The target is geranylgeranyl transferase type II subunit beta from Planctomycetota.

Target sequence: MHDSLEFGYLERLTIQLTAGAALLPDTLRERHAAYILRSQREDGGWGGREGSSDLYYTSFALRSLAILGELQGTVADNASRFLFSRTEHQESIIDLLSLIYGASLIEASTEAHPLASLSIDWKGRLSDLLHRLRRDDGGFARIEQANVGSTYQTFLVTICLELLEHPLPADDPAVAFLLKQRRDDGGFLEVRVAKRSGTNPTAAAIGALRTLNALEPEVASTAAEFLLDVQTDEGGFQANTRMPLPDLLSTFTACVTLWDLQRLDDADTFRAYRYGTSMEREAGGFAGFELDDSQDVEYTFYGLGLLSLLSPWIADSPL

Starting binder: MTEKERIAKLLEEMEQKIEKLEEELKNNPDEDDEEELAVFKDHYNYFKDHPSNPIEFWYFMDEF

The predicted pose of the binder on its target:
């Protein structure tokens, strides 16, 4: 068994998903790998359905290729050049996280070093930058102009600081902030002015509290119950109790969180797996929900991630 | 309805929410409403400039 103190949140997830991906049918893995590989742009990055390449979509492509065992050779060399070209002037926490984690995946799979041009103190400087987003409520804001913390942004800062080797302590004010986002249904608000708990902010809060070593059993238990309650008869999970349809982001993040809480057995994993396969596209890749006309590398990561996460549960089913 | 039409409709709904909050704030200053307005304006500007799958926008709109 690996020493869990050596692996952060994203590494632990990637290890689990890689192991599960190995159980998927070869033709499924090959189809989606082919989609991702041919979607690489001339600059070595990936983009969404519209617009140019960026760090956000590139990171999903890299994470997908990593769990499929396909992050090597020409595609990795091209991606390394793209990341190297983007080492300056990140605009957001998610772009910074995408750059840092994408680079770590390439370094784990190749001898390339996409961040080689950064100064020796870059981790400390970026840590200081992230701390400027702290707000009086103890959370971290989405942007410098916002007055309150965001649950999702607080999670992103938490795992980004972990990757930068400057983790927040267990008694950090973010713990109290996150607990105040909690509602009677066991779910968490994205921001204090939101009307209701959501699947994504609940997953983010649990991930953050877990990373901070501050997750109490009762908080974990009621969050798991909230997540289980948003699973639909079709197997997918809703973004909240009012959304009429499940979606692949909500389904992936709910299942990851239930897995991390050791409550995935309580979900209908067979129907969640079938929901995931129903989002596959024949040309490769995954769509985001029932009414989605297309696919992209972001939802392809959520789809591959979901099926990979669930595959050990499906392998034990009768049939 | 196409994905473009759904995105356009969602952006219109967000514009209406922003206008409503701006009008309410003129008459009744409120710290929570000011924060909500800031959140909506920031997301509106981002989503308008980066149209993508509408599910993230649906998720945002339903939380408020």
């Amino acid at each position: 068994m690996h020493d869990s103190l050596e692996f952060g949140y994203l590494e632990r997830l990637t290890i689990q998903l890689t192991a599960g991906a190995a159980l998927l049918p070869d033709t499924l893995r090959e189809r989606h790998a082919a989609y991702i590989l041919r979607s690489q742009r001339e600059d070595g990055g990936w983009g969404g359905r519209e617009g140019s390449s960026d760090l956000y979509y590139t990171s999903f492509a890299l994470r997908s290729l990593a769990i499929l065992g396909e992050l090597q050779g020409t595609v990795a060399d091209n991606a390394s050049r793209f990341l190297f070209s983007r080492t300056e002037h990140q605009e957001s926490i998610i772009d910074l996280l995408s750059l840092i984690y994408g680079a770590s995946l390439i370094e784990a799979s190749t001898e390339a070093h996409p961040l080689a041009s950064l100064s020796i103190d870059w981790k400390g400087r970026l840590s200081d930058l992230l701390h400027r987003l702290r707000r009086d409520d103890g959370g971290f804001a989405r942007i410098e102009q916002a007055n309150v913390g965001s649950t999702y942004q607080t999670f992103l800062v938490t795992i980004c600081l972990e990757l930068l080797e400057h983790p927040l302590p267990a008694d950090d004010p973010a713990v109290a902030f996150l607990l105040k986002q909690r509602r009677d249904d066991g779910g968490f608000l994205e921001v204090r002015v939101a009307k209701r708990s959501g699947t994504n902010p609940t997953a983010a809060a649990i991930g953050a509290l877990r990373t901070l070593n501050a997750l109490e059993p009762e908080v974990a238990s009621t969050a798991a119950e909230f997540l289980l309650d948003v699973q639909t008869d079709e197997g997918g999970f809703q973004a909240n109790t009012r959304m009429p349809l499940p979606d692949l982001l909500s389904t992936f993040t709910a299942c990851v969180t239930l897995w991390d809480l050791q409550r995935l057995d309580d979900a209908d994993t067979f129907r969640a797996y079938r929901y995931g396969t129903s989002m596959e596209r024949e040309a490769g890749g995954f769509a985001g929900f029932e009414l989605d006309d297309s696919q992209d590398v972001e939802y392809t990561f959520y789809g591959l991630g979901l099926l990979s996460l669930l595959s050990p549960w499906i392998a034990d089913s009768p049939l | 309805m196409t994905e473009k039409e759904r995105i356009a409709k969602l952006l219109e709904e967000m514009e209406q929410k922003i206008e409503k909050l701006e009008e309410e704030l003129k008459n009744n200053p409120d710290e929570d409403d000011e924060e909500e307005l800031a959140v909506f304006k920031d997301h509106y500007n981002y989503f308008k400039d980066h149209p993508s799958n509408p599910i993230e926008f649906w998720y945002f709109m339903d939380e408020f």

All structures and changes in binding described here are computed predictions, not measurements.

Trial 1. With the starting binder as the reference, meaning the best design so far, what does E56H+D62S in helix 3 do?

Prediction: Predicted affinity rises sharply, and this design becomes the reference. Binder E56 sits near the target's E298, acid against acid, whereas H56 hydrogen-bonds to it. S62 keeps the aspartate's backbone hydrogen bond to target R196 and its contact with M243, and adds a hydrogen bond to N240. Both the relief of repulsion and the new bonds plausibly help, but neither mutation is tested alone.

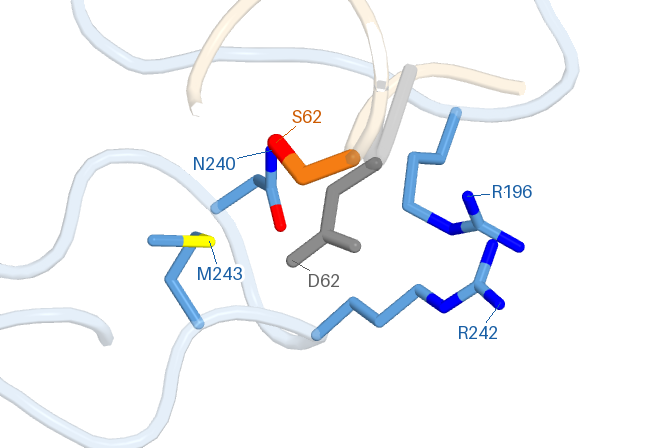
D62S beside target R196, N240, R242 and M243, with the old side chain gray, the new one orange and target residues blue. Each close-up shows one of several predicted models, with close polar atoms joined by dashes; the text follows the consensus of the predictions, so the two can differ.

Trial 2. How does the binder fare with V39A+Y59F+E63I, in helices 2 and 3?

Prediction: Predicted affinity falls steeply, and the reference stays. In the reference, Y59 lies against target A239, D247 and L249 and hydrogen-bonds to D247 and S250, V39 grazes target V191, and E63 pairs its backbone with that of target K195. The mutant loses a hydroxyl and a charge, but it cannot be placed reliably on the target, so the cause is unresolved.

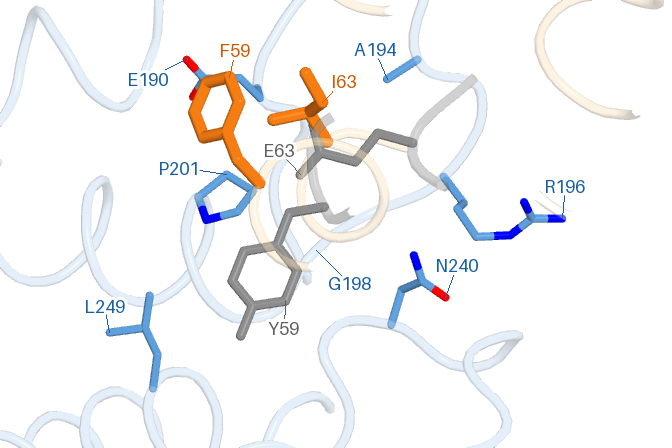
Y59F+E63I with target E190, A194, R196, G198, P201, N240 and L249.

Trial 3. What follows from Y46L+W58F+M61Q, in the same two helices?

Prediction: Expected affinity is about the same, so the mutations are not kept. The binder shifts, and L46 loses the tyrosine's contact with target R142. F58 covers target M243 and F289 as tryptophan does, and also reaches P244 and L291, while position 61 still only brushes target R242. Gains and losses may cancel.

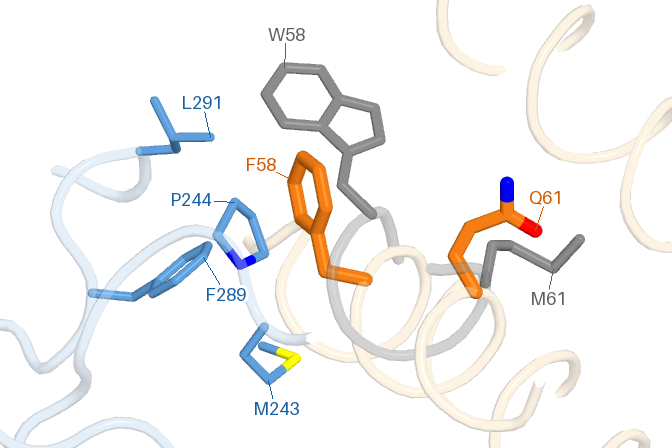
W58F+M61Q with target M243, P244, F289 and L291, the old binder overlaid on the new pose.

Trial 4. What does reversing a charge in helix 1 with K4E do?

Prediction: Predicted affinity holds steady, as does the reference. K4 only grazes target E50, and E4 has no lasting partner. A few contacts disappear elsewhere, including the backbone hydrogen bond from binder F64 to target K195, without evident cost.

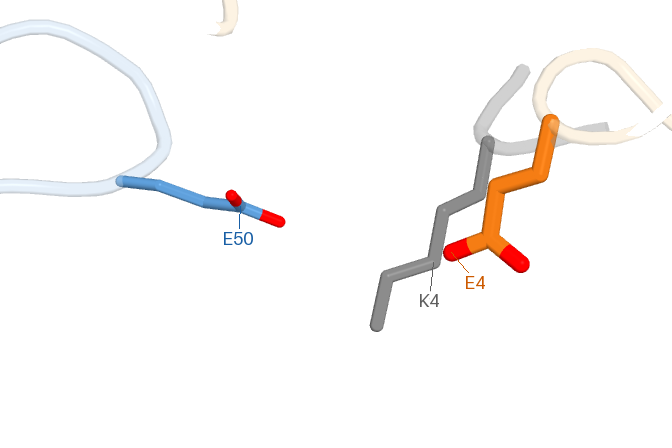
K4E with target E50.

Trial 5. What happens with N53Q+W58Y+F64I, in helix 3 and its flanking loops?

Prediction: The set is expected to reduce affinity and is dropped. Binder F64 rests on target V191, V193 and A194 and bonds through its backbone to K195; I64 keeps only V193. Y58 retains target F289 but loses M243, and position 53 is marginal before and after. Reduced nonpolar contact is a likely cause, though no single mutation can be blamed.

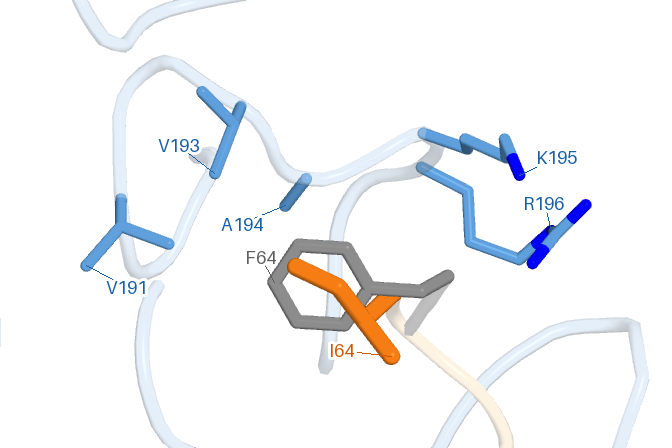
F64I with target V191, V193, A194, K195 and R196.

Trial 6. How does R6Q+S62W, in helices 1 and 3, compare with the reference?

Prediction: Predicted affinity falls, and the pair is discarded. R6 skims target L291, while Q6 hydrogen-bonds to its backbone. W62 bonds through its own backbone to target R196 and N240 and spreads over R242, M243 and P244. These added contacts do not explain the fall; perhaps a bulky ring suits this partly polar site less than serine does.

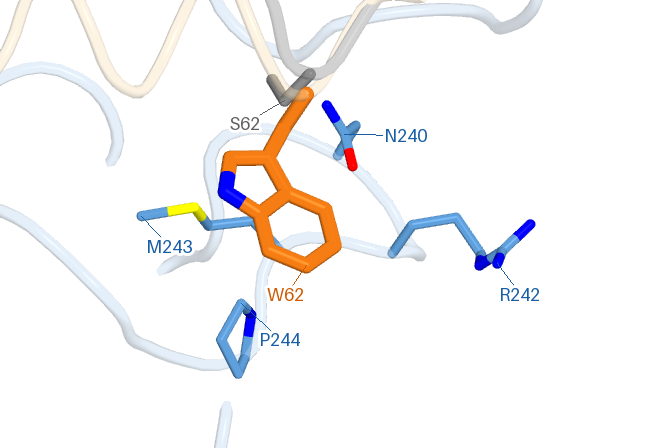
S62W with target N240, R242, M243 and P244.

Trial 7. What is the effect of E36W+Y59N+E63Y, in helices 2 and 3?

Prediction: A large loss of affinity is expected, so the reference stands. There, E36 leans on target V193, Y59 on target A239, D247 and L249, and E63 bonds to the backbone of target K195. The mutant has no dependable bound pose. Its new aromatic side chains might be hard to accommodate, but there are no contacts to confirm this.

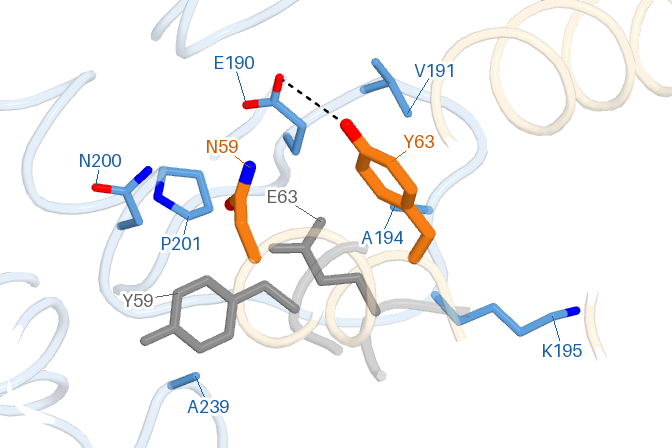
Y59N+E63Y with target E190, V191, A194, K195, N200, P201 and A239.

Trial 8. What does E35I in helix 2 do on its own?

Prediction: It is expected to enhance affinity, and it joins the reference. E35 lies against target V148 and V193 and forms a salt bridge with R192. I35 gives up the bridge and keeps both valines, which suggests that a nonpolar match matters more here than the charge pair.

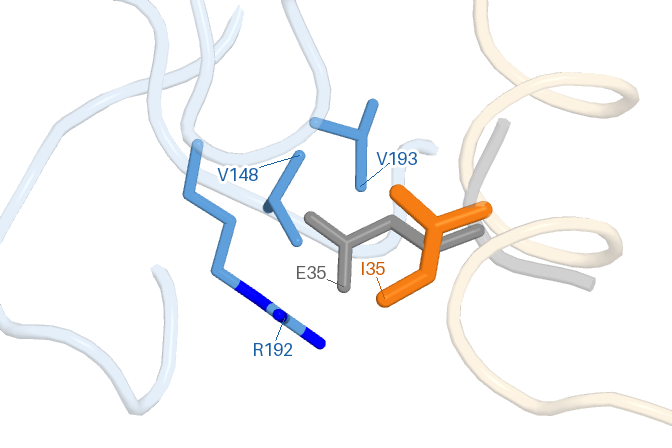
E35I with target V148, R192 and V193.

Trial 9. How does the binder respond to Y59A+E63Q in helix 3?

Prediction: Predicted affinity rises, and both mutations are carried forward. A59 gives up the tyrosine's packing and its hydrogen bond to target D247, and only brushes A239, N240 and M243. Q63 preserves the backbone pairing with target K195. Lost contacts do not explain a gain, though the tyrosine may crowd the site. Its removal alone seems unlikely to account for trials 2 and 7.

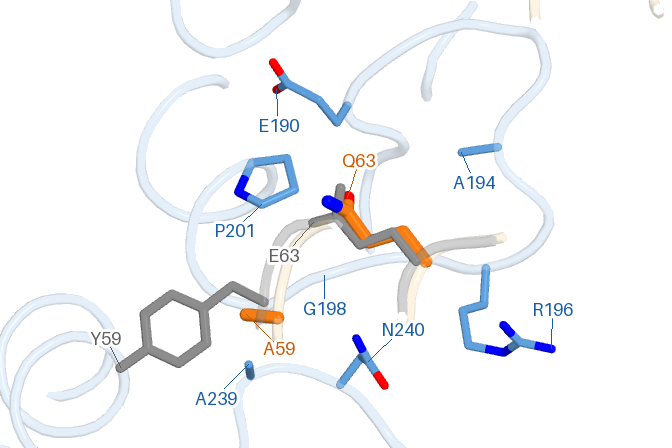
Y59A+E63Q with target E190, A194, R196, G198, P201, A239 and N240.

Trial 10. What comes of S52Y+N53I+M61Y, in helix 3 and the loop before it?

Prediction: The set is expected to reduce affinity greatly and is not kept. Binder N53 hydrogen-bonds to target D292 and rests on Y299, whereas I53 merely grazes D292. Y52 turns a faint contact with target Y57 into a hydrogen bond and leans on target R49, which loses its salt bridge to binder E3. Position 61 has no steady partner either way. The lost polar interactions may outweigh the additions.

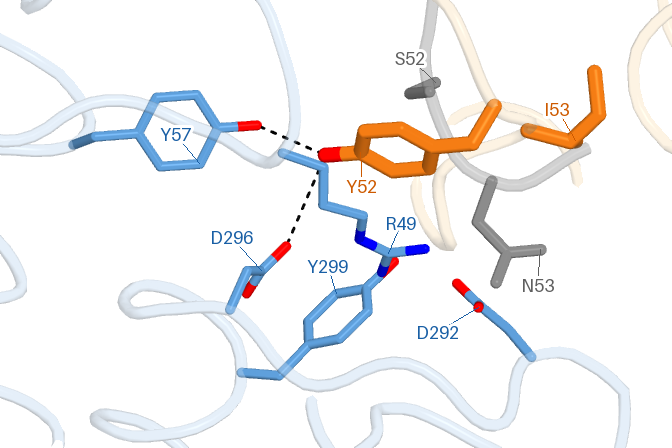
S52Y+N53I with target R49, Y57, D292, D296 and Y299, the old binder overlaid on the new pose.

Trial 11. What about E3S+D33T+H50K, in helix 1, helix 2 and the following loop?

Prediction: Predicted affinity rises, giving a new reference. Binder position 3 trades its salt bridge with target R49 for hydrogen bonds to D292 and D293, including backbone bonds with the latter. Position 33 still has no steady contact, and K50 only begins to brush target D54 and Y57. A small neutral hydroxyl suits this acidic loop, making E3S a plausible contributor, although it is never isolated.

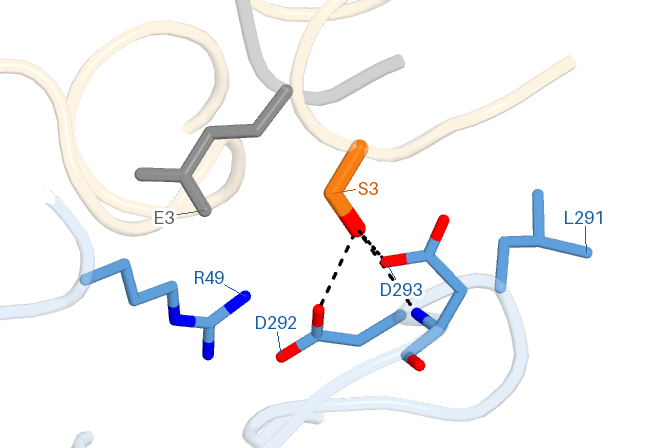
E3S with target R49, L291, D292 and D293.

Trial 12. What does removing a charge from helix 1 with K17Q do?

Prediction: Little change in affinity is expected, and the reference is retained. Neither side chain has a steady partner on the target, which probably explains the indifference, although binder Y46 and I55 lose touch with target R142 and Y299, respectively.

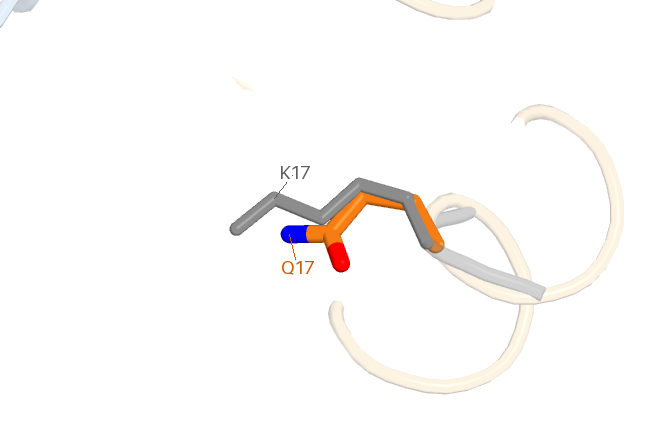
K17Q, with no target residue near enough to draw.

Trial 13. How does E36T+P51H, in helix 2 and the loop after it, fare?

Prediction: Predicted affinity stays level, and neither mutation is kept. Position 36 skims target V193 before and after. P51 grazes target E50, whereas H51 settles against Y56, and binder K50 gains a salt bridge to target D54 and a backbone hydrogen bond to Y57. The extra contacts bring no clear benefit.

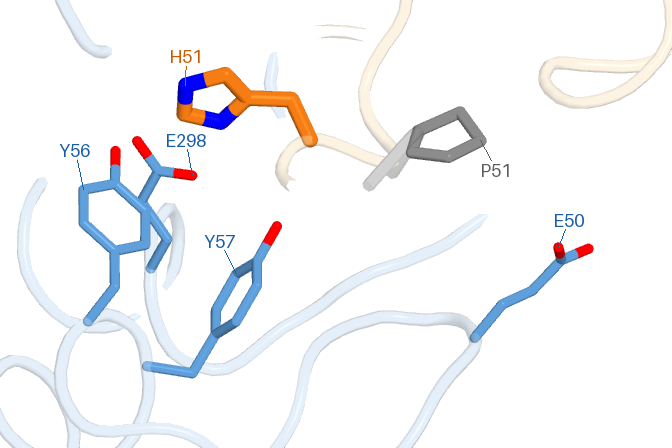
P51H with target E50, Y56, Y57 and E298.

Trial 14. What does N53P do in the loop leading into helix 3?

Prediction: Predicted affinity falls, so N53 remains. Proline still lies against target R49 and Y299 but cannot donate the hydrogen bond to D292. Binder S3 also loses its bonds to target D293, while gaining one to R49. As in trial 10, poorer hydrogen bonding to the acidic loop is a likely cause.

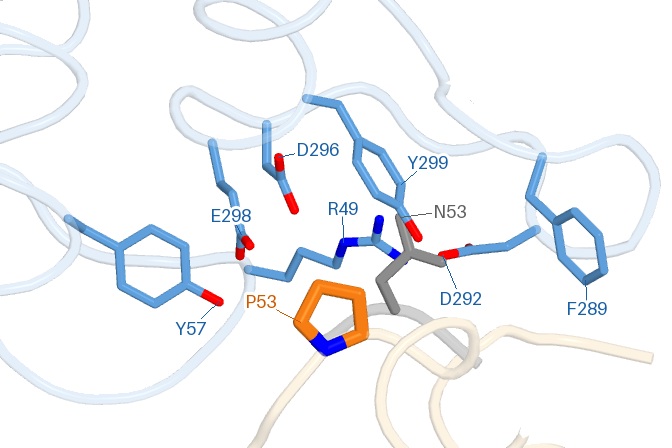
N53P with target R49, Y57, F289, D292, D296, E298 and Y299.

Trial 15. What results from N28S+P51H+W58L, in two loops and helix 3?

Prediction: Expected affinity hardly moves, and the reference stays. L58 loses the tryptophan's contact with target P244 but holds M243 and F289, suggesting that covering this pair matters more than having a ring. Position 28 has no steady contact, and position 51 swaps a glancing touch on target E50 for one on Y57.

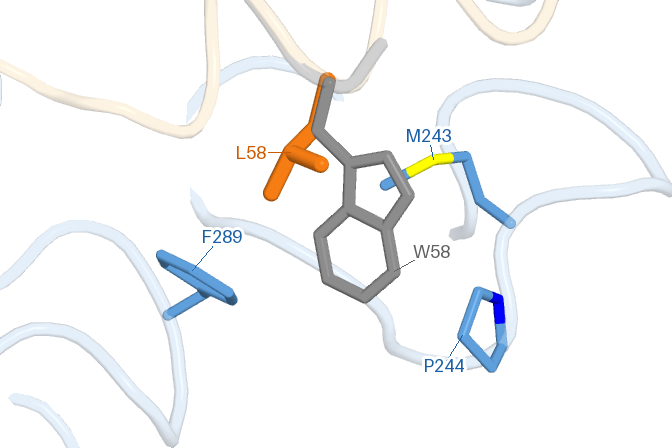
W58L with target M243, P244 and F289.

Trial 16. What does the loop mutation P51H do alone?

Prediction: It leaves predicted affinity essentially unchanged and is not adopted. H51 again trades a faint contact with target E50 for a firmer one with Y56. Binder K50 engages target D54 and Y57, and binder S52 bonds to the backbone of target R49. Perhaps these bonds only repay the cost of displacing water.

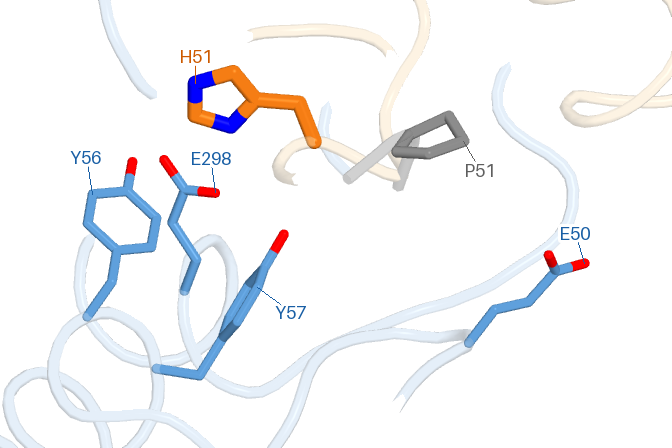
P51H with target E50, Y56, Y57 and E298.

Trial 17. What happens when Q63E restores the original residue in helix 3?

Prediction: No appreciable change in affinity is expected, and Q63 stays. Both residues pair with target K195 backbone to backbone, which needs neither side chain. This points to Y59A as the likelier source of the gain in trial 9.

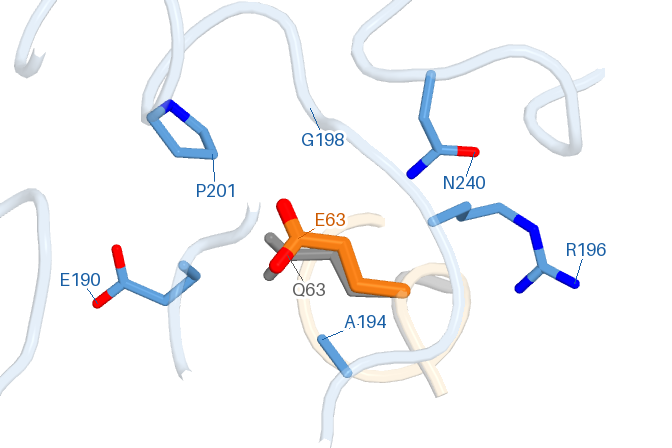
Q63E with target E190, A194, R196, G198, P201 and N240.

The best design overall comes from trial 11 and carries E3S+D33T+E35I+H50K+E56H+Y59A+D62S+E63Q. Its predicted affinity is far above that of the start, and its interface is modelled with confidence.

Final binder: MTSKERIAKLLEEMEQKIEKLEEELKNNPDEDTEIELAVFKDHYNYFKDKPSNPIHFWAFMSQF

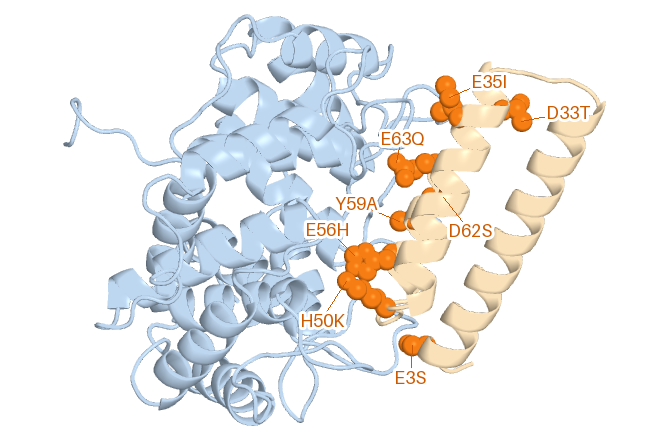
The final complex, with the target pale blue, the binder pale orange and side chains that differ from the start as orange spheres.

Against this target, the predictions favor nonpolar side chains on its hydrophobic loop patches: binder I35 on target V148 and V193, binder F64 on target V191, V193 and A194, and binder I55 and W58 around target F289. Position 58 appears to accept phenylalanine or leucine, both of which also keep target M243.

Near the target's acids, they favor uncharged hydrogen-bonding residues: binder S3 and N53 for target D292, with S3 also reaching D293, and binder H56 for target E298. Small residues appear to suit binder positions 59 and 62, while position 63 works through its backbone with either glutamine or glutamate. Binder E31 and D32 pair with target R192, and binder D42 with target R142, though no trial tests these salt bridges.

The predictions argue against an acid facing target E298 or the V148 and V193 pair, and against losing the hydrogen bond from binder N53. More tentatively, since these mutations come only in combinations, they disfavor tryptophan at binder position 62, isoleucine or tyrosine at 63, and shrinking F64 to isoleucine.